# Edits to a minibinder against the Grb14 Ras-associating domain

The target is the Ras-associating domain of growth factor receptor-bound protein 14 (Grb14) from Bos taurus.

Target sequence: KKQVIKVYSEDETSRALEVPSDITARDVCQLLILKNHYIDDHSWTLFEHLPHVGLERTIEDHELVIEVLSNWGMEEENKLYFRKNYA

Starting binder sequence: GETFLEYFEERYDEILSDLREIVKSNPKMRKKFSDEDVEEFFEEALKYVKKNPEFSDDYIDDIFDDLVDAFDNKGKSPIADFLFIQLLNKFLNQ

Predicted complex (target, then binder):
Amino acid sequence: KKQVIKVYSEDETSRALEVPSDITARDVCQLLILKNHYIDDHSWTLFEHLPHVGLERTIEDHELVIEVLSNWGMEEENKLYFRKNYA
Amino acid sequence: GETFLEYFEERYDEILSDLREIVKSNPKMRKKFSDEDVEEFFEEALKYVKKNPEFSDDYIDDIFDDLVDAFDNKGKSPIADFLFIQLLNKFLNQ
């Protein structure tokens, strides 16, 4: 099965992706790196932002993104963000 | 198989009812998005899909941008955005 997810950048622009239901956060990052022509770097990450409970959480590389989204419920303000972590 | 337009136009009343139930299930959305707003959303979504008759991945982001613009002035664009994701996933999993 496939699903559409919408992933935001820090400037609030976004990109819709059609992804398999078993996609990992690392795989999503790799798709976005490819689509944006970025240099592949493991510092690219996804995080979830759930404003109704005040949670911002980095999604770990191995996590299944569709499972993360399944826990969101029908909250239209929840977003996935794609950002490069500068350590 | 069926195109997005063929699928949703043939099932217009059923899908409109489903969209209205989604909005009603969330108190925050229900306060901002009337039954008439849901119908306007669905008509705008189909209109923008008609502008991109191939409905490929390249055009999905353009449709989102058009929908956001249509609903932005009233603080309704996050709901329109959310509902279009629901339509896309319903079509993909038909």

All structures and binding outcomes here are computed predictions, and none has been tested by experiment.

## Round 1: N89M

In the N89M variant, predicted recognition of the target is far poorer than in the starting design. N89, in the binder's fifth helix, lies against target Q3 and hydrogen-bonds to the backbone of target V4, both in a strand. Methionine is longer and lacks the amide that makes this bond. The variant cannot be placed reliably on the target, so its contacts are unknown, and the starting design remains the current lead.

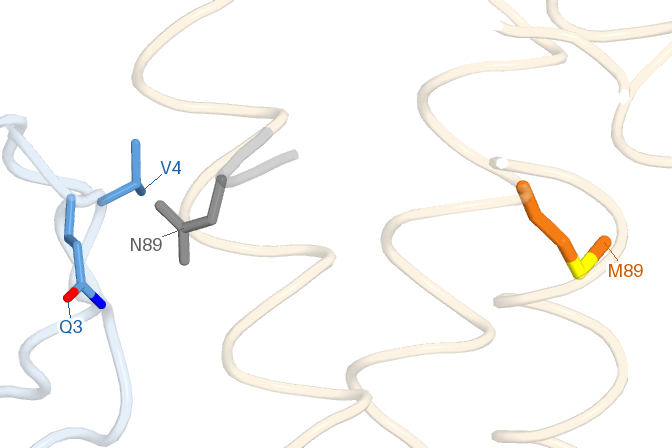
N89M near target Q3 and V4, with the variant overlaid on the earlier design's pose, the old side chain in gray, the new one in orange and target residues in blue. Dashes in these pictures mark polar contacts in a single prediction; the text goes by what most predictions agree on, which may be fewer bonds.

## Round 2: N89S

The predicted interface of N89S is likely worse than that of the current lead. Serine preserves the hydrogen bond to target V4 but no longer rests against Q3. Farther away, binder M29, I79 and F82 all lose their packing with target E76. The hydrogen bond alone thus seems insufficient, and asparagine's reach may help seat the whole helix. N89 stays.

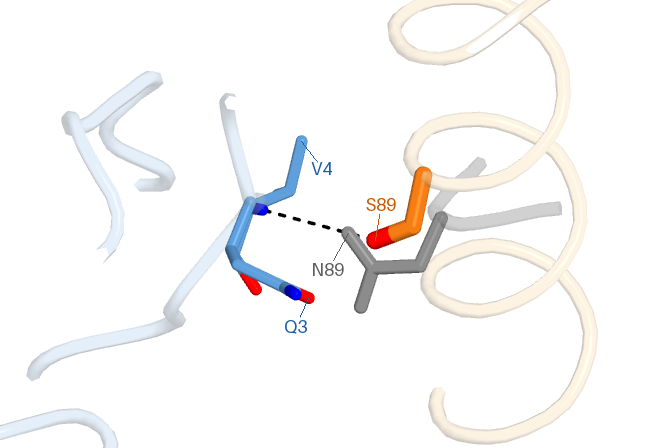
N89S beside target Q3 and V4.

## Round 3: I79H

When I79H is introduced into the current lead, predicted binding is weakened. I79, early in the binder's fifth helix, lies against E76 in a target loop. Histidine maintains that contact and adds a hydrogen bond to E76, so the contacts do not explain the decline. The edit is set aside.

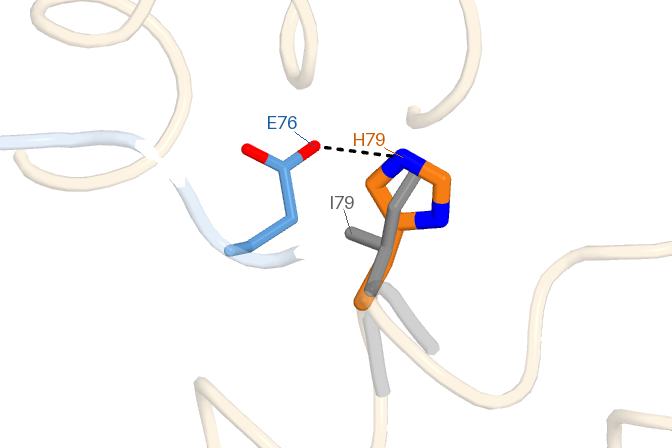
I79H beside target E76.

## Round 4: L46I

Variant L46I shows essentially no change in predicted affinity. Position 46 is in the binder's third helix, and neither side chain makes a lasting contact with the target. A neutral result is reasonable for an exchange of similar hydrophobic residues outside the interface. The current lead keeps L46.

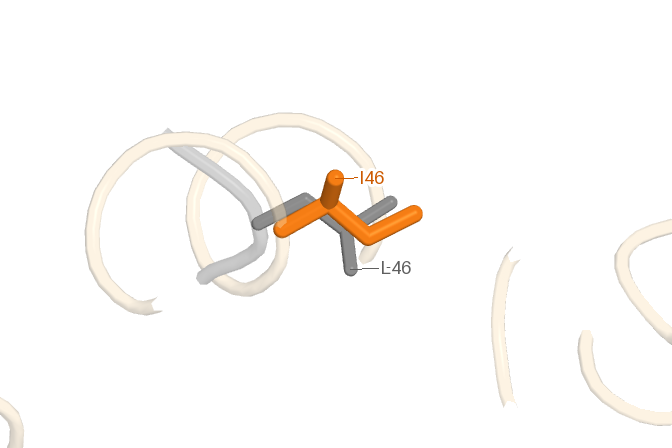
L46I, with no target residue near enough to be drawn.

## Round 5: K28R

The K28R form of the binder is predicted to grip the target more tightly. K28, in the binder's second helix, only grazes target loop residues H52, E75 and E76. Arginine packs against H52, hydrogen-bonds to it and forms a salt bridge with E75. That glutamate also gains a hydrogen bond from binder N26 and packing from binder F82.

Since the charge is unchanged, the benefit probably comes from arginine's broad guanidinium group, which can engage several partners at once. This variant becomes the current lead.

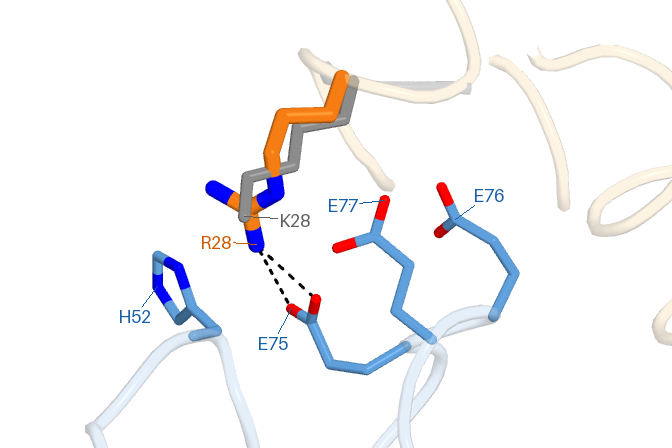
K28R among target H52, E75, E76 and E77.

## Round 6: D61H

In the D61H variant, modelled recognition of the target is poorer. D61, in the binder's fourth helix, rests against target R15 and hydrogen-bonds to the backbone of A16 in the same strand. Histidine only brushes S14, R15 and A16, and the hydrogen bond from binder D81 to target Y8 also disappears. The ring may be too bulky to meet the backbone as a short side chain does. The edit is not kept.

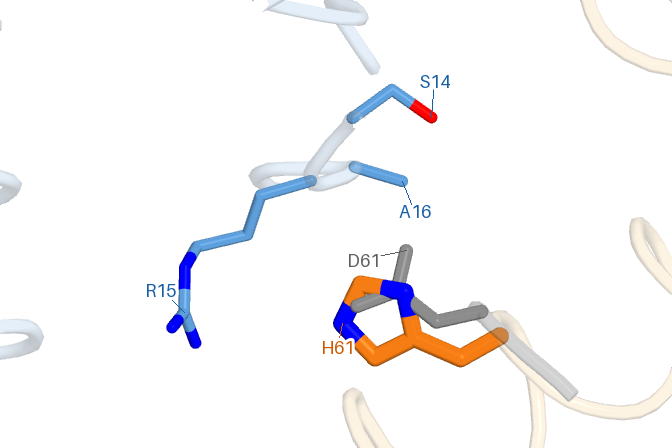
D61H alongside target S14, R15 and A16.

## Round 7: F82W

The computed interface of F82W is likely about as good as that of the current lead. F82, in the binder's fifth helix, lies against target M74, E75 and E76, and tryptophan retains the contacts with M74 and E76. Binder R28 gives up target H52 but gains a salt bridge with E76, while binder N26 loses its hydrogen bond to E75. The loop appears to accommodate a larger aromatic ring without net benefit, and F82 stays.

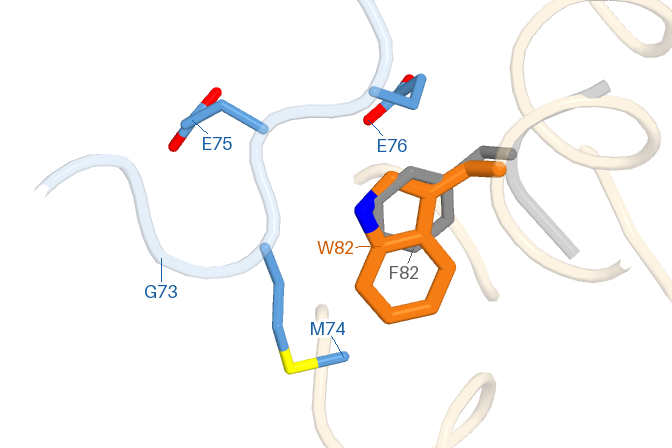
F82W next to target G73, M74, E75 and E76.

## Round 8: L92Y

Introducing L92Y leaves predicted binding essentially unchanged. Near the end of the binder's fifth helix, L92 packs against target strand residues Q3 and E18. Tyrosine keeps E18 and trades Q3 for V4, suggesting that either bulky side chain can cover this patch. The current lead retains leucine.

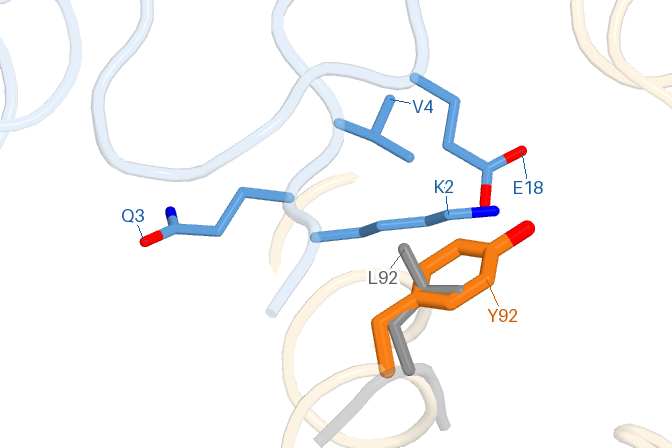
L92Y near target K2, Q3, V4 and E18.

## Round 9: F82E

Variant F82E shows a large loss in predicted affinity. The packing of binder F82 with target M74, E75 and E76 is gone, and glutamate makes only a glancing contact with E77. Binder R28 loses target H52, and binder N26 loses its bond to E75, although it now rests against M74. Removing the ring while placing a negative charge beside consecutive glutamates probably disrupts the fit to this loop. The edit is dropped.

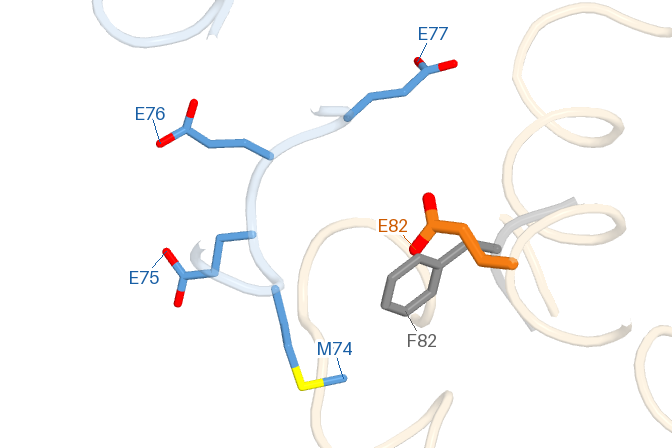
F82E next to target M74, E75, E76 and E77.

## Round 10: P78S

The P78S form is expected to hold the target about as tightly as the current lead. At this position, early in the binder's fifth helix, proline and serine both make only marginal contact with target E76. Proline's rigidity seems dispensable, but serine brings no advantage and is not carried forward.

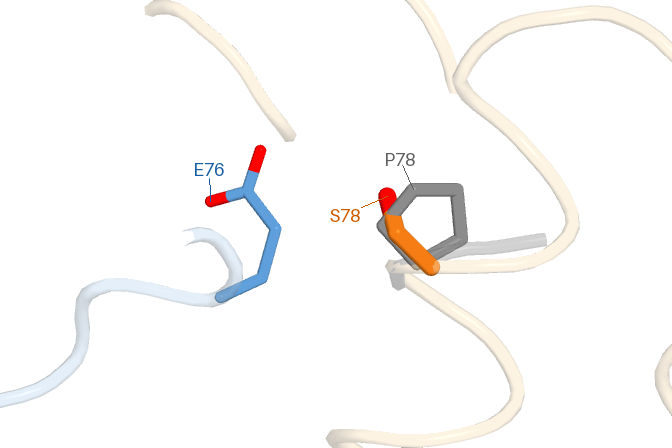
P78S near target E76.

## Round 11: I85V

In the I85V variant, predicted recognition of the target is intact. I85, midway along the binder's fifth helix, packs against target strand residue K6. Valine is one carbon smaller but also branched and hydrophobic, and it makes the same contact. The extra carbon apparently contributes little, and the current lead is unchanged.

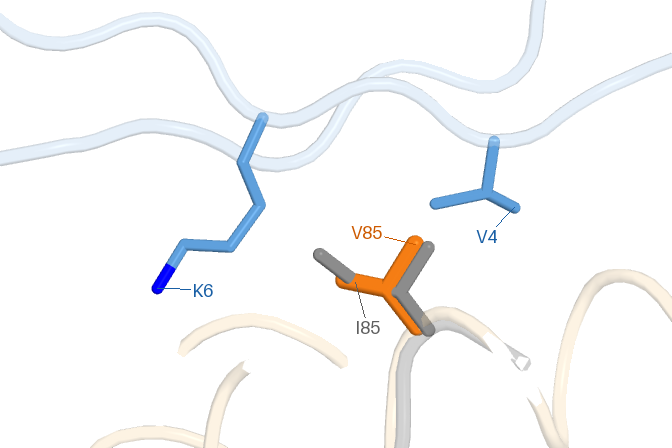
I85V beside target V4 and K6.

## Round 12: F82D

The modelled interface of F82D is likely far worse than that of the current lead. Aspartate replaces the binder ring that covers target M74, E75 and E76, and no dependable bound arrangement emerges. Together with F82E and F82W, this suggests that the loop favors an aromatic surface over an acid, although lost packing and charge repulsion cannot be separated. F82 is retained.

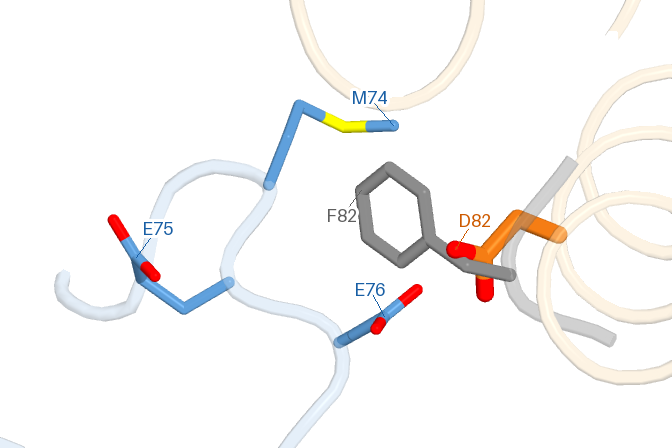
F82D near target M74, E75 and E76.

## Round 13: D61N

When D61N is introduced into the current lead, predicted binding improves. Asparagine keeps the hydrogen bond to the backbone of target A16, and its packing shifts from R15 to A16. The bond from binder D81 to target Y8 is lost, as with D61H, so that loss does not distinguish the two outcomes.

Removing the charge is unlikely to be enough, since histidine also does that. Asparagine preserves aspartate's compact shape and can donate as well as accept hydrogen bonds, which may suit the strand backbone. The current lead now carries K28R and D61N.

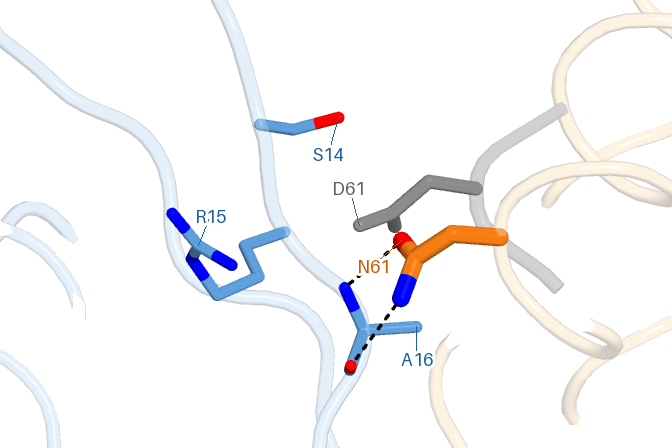
D61N alongside target S14, R15 and A16.

## Round 14: N73G

Variant N73G shows no appreciable change in computed affinity. Position 73 lies in a binder loop and has no persistent target contact with either residue. Glycine's added flexibility appears to be tolerated there, but the edit is not adopted.

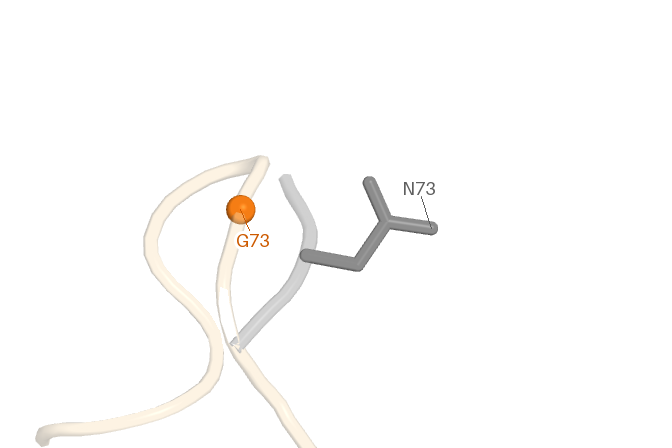
N73G in the binder, with no target residue within drawing range.

## Round 15: N89F

The N89F form is predicted to grip the target less tightly. In the current lead, binder N89 packs against target Q3 and V4 and hydrogen-bonds to the V4 backbone. Phenylalanine keeps only the Q3 contact. Methionine, serine and phenylalanine all fall short, which suggests that this site needs both a polar group and a close match in size. N89 remains.

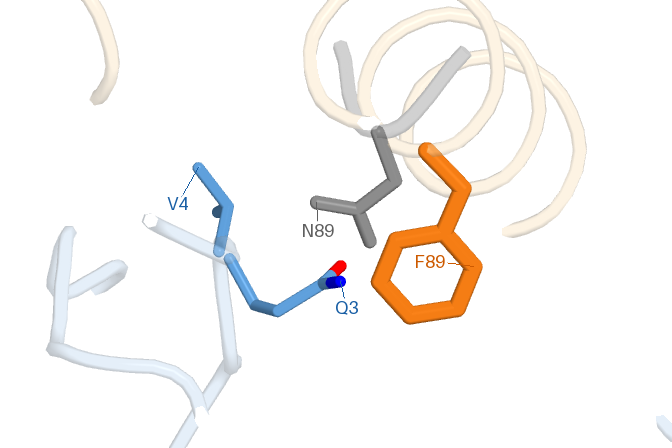
N89F beside target Q3 and V4.

## Round 16: I85P

In the I85P variant, predicted recognition of the target is far poorer. Binder I85 rests against target K6, whereas the proline variant has no reliable placement on the target. Proline lacks the backbone NH needed within a helix and probably distorts the segment bearing binder F82 and N89. Because valine is tolerated, helix disruption is a likelier cause than smaller size. The edit is discarded.

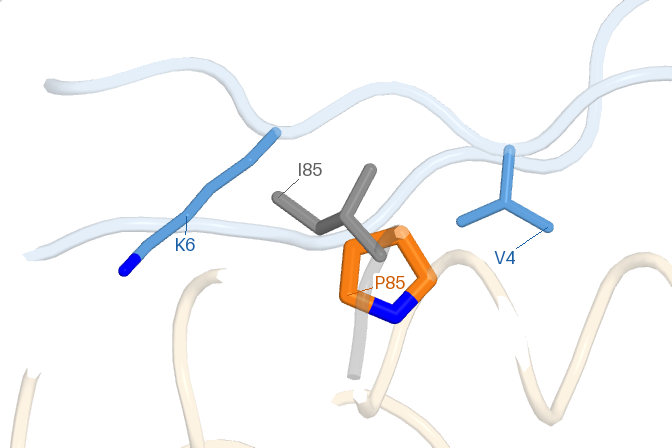
I85P near target V4 and K6.

## Round 17: F64R

The predicted interface of F64R is likely better than that of the current lead. F64, in the binder's fourth helix, packs against target K6 and A16. Arginine instead hydrogen-bonds to both the backbone and the side chain of target S14, although its positive charge sits close to K6.

Elsewhere, binder F55 comes to rest against target E18, binder D58 forms a salt bridge with R15, and binder I85 shifts from K6 to V4. These gains plausibly outweigh the repulsion and the lost aromatic packing. F64R joins K28R and D61N in the current lead.

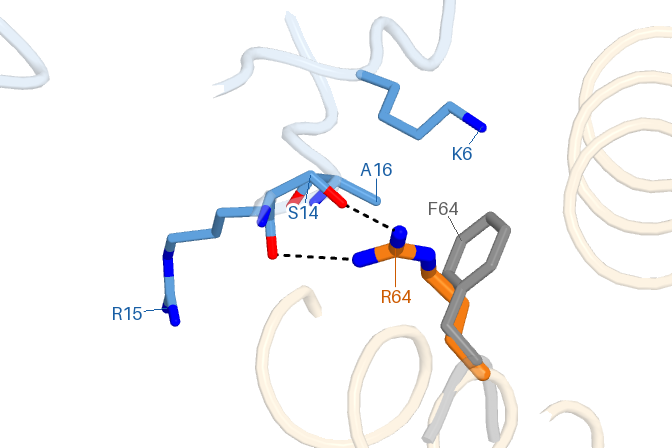
F64R among target K6, S14, R15 and A16.

## Round 18: I60F

With I60F introduced, predicted binding stays essentially the same. I60, in the binder's fourth helix, only skims target V4 and A16. Phenylalanine packs against both and against E18, and binder L92 gains contact with target K2. The contacts do not show why this added packing brings no benefit. The current lead keeps I60.

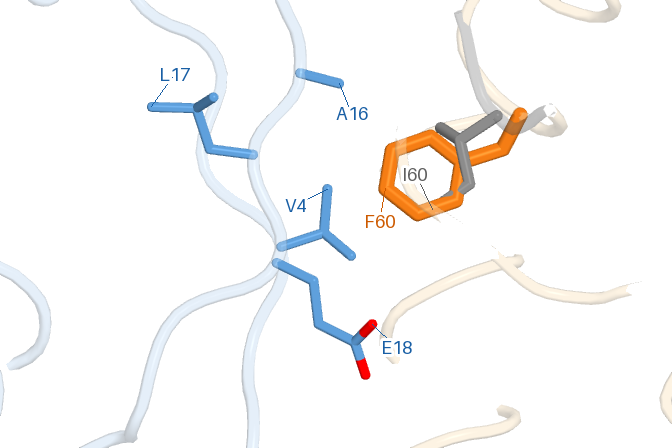
I60F near target V4, A16, L17 and E18.

## The design as a whole

The best design overall carries K28R, D61N and F64R. It is predicted to bind far better than the starting design, and its interface is modelled with confidence.

Final binder sequence: GETFLEYFEERYDEILSDLREIVKSNPRMRKKFSDEDVEEFFEEALKYVKKNPEFSDDYINDIRDDLVDAFDNKGKSPIADFLFIQLLNKFLNQ

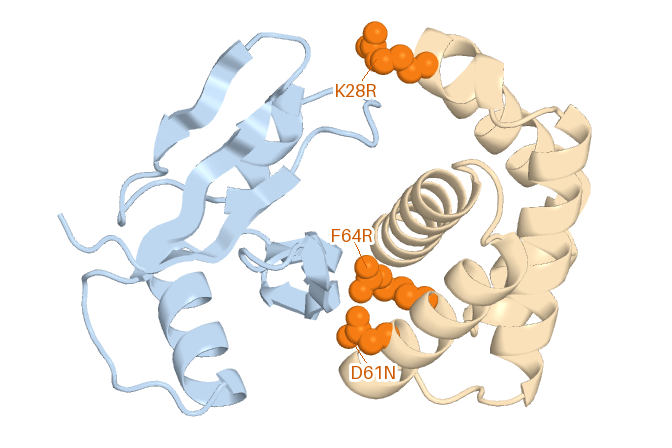
The whole final complex, with the target in pale blue, the binder in pale orange and side chains that differ from the start as orange spheres.

## What the target wants from a binder

Along the target's strands, the predictions favor polar side chains that fit closely against the backbone: asparagine at binder position 89 for target V4, asparagine at 61 for A16, and arginine at 64 for S14. Hydrophobic residues at binder positions 85, 88 and 92 cover target Q3 and V4, with valine tolerated at 85 and tyrosine at 92. Binder D57, D58 and D81 form salt bridges with target K35, R15 and K6, respectively, though these pairs are not tested by edits.

At the target loop from M74 to E76, the predictions favor an aromatic ring at binder position 82, isoleucine over histidine at 79, and arginine at 28 to connect target E75 with H52. They disfavor acids at 82, proline at 85, histidine at 61, and methionine, serine or phenylalanine at 89. The edits tried at binder positions 46, 60, 73 and 78 make little difference, and an added contact does not by itself ensure better predicted binding.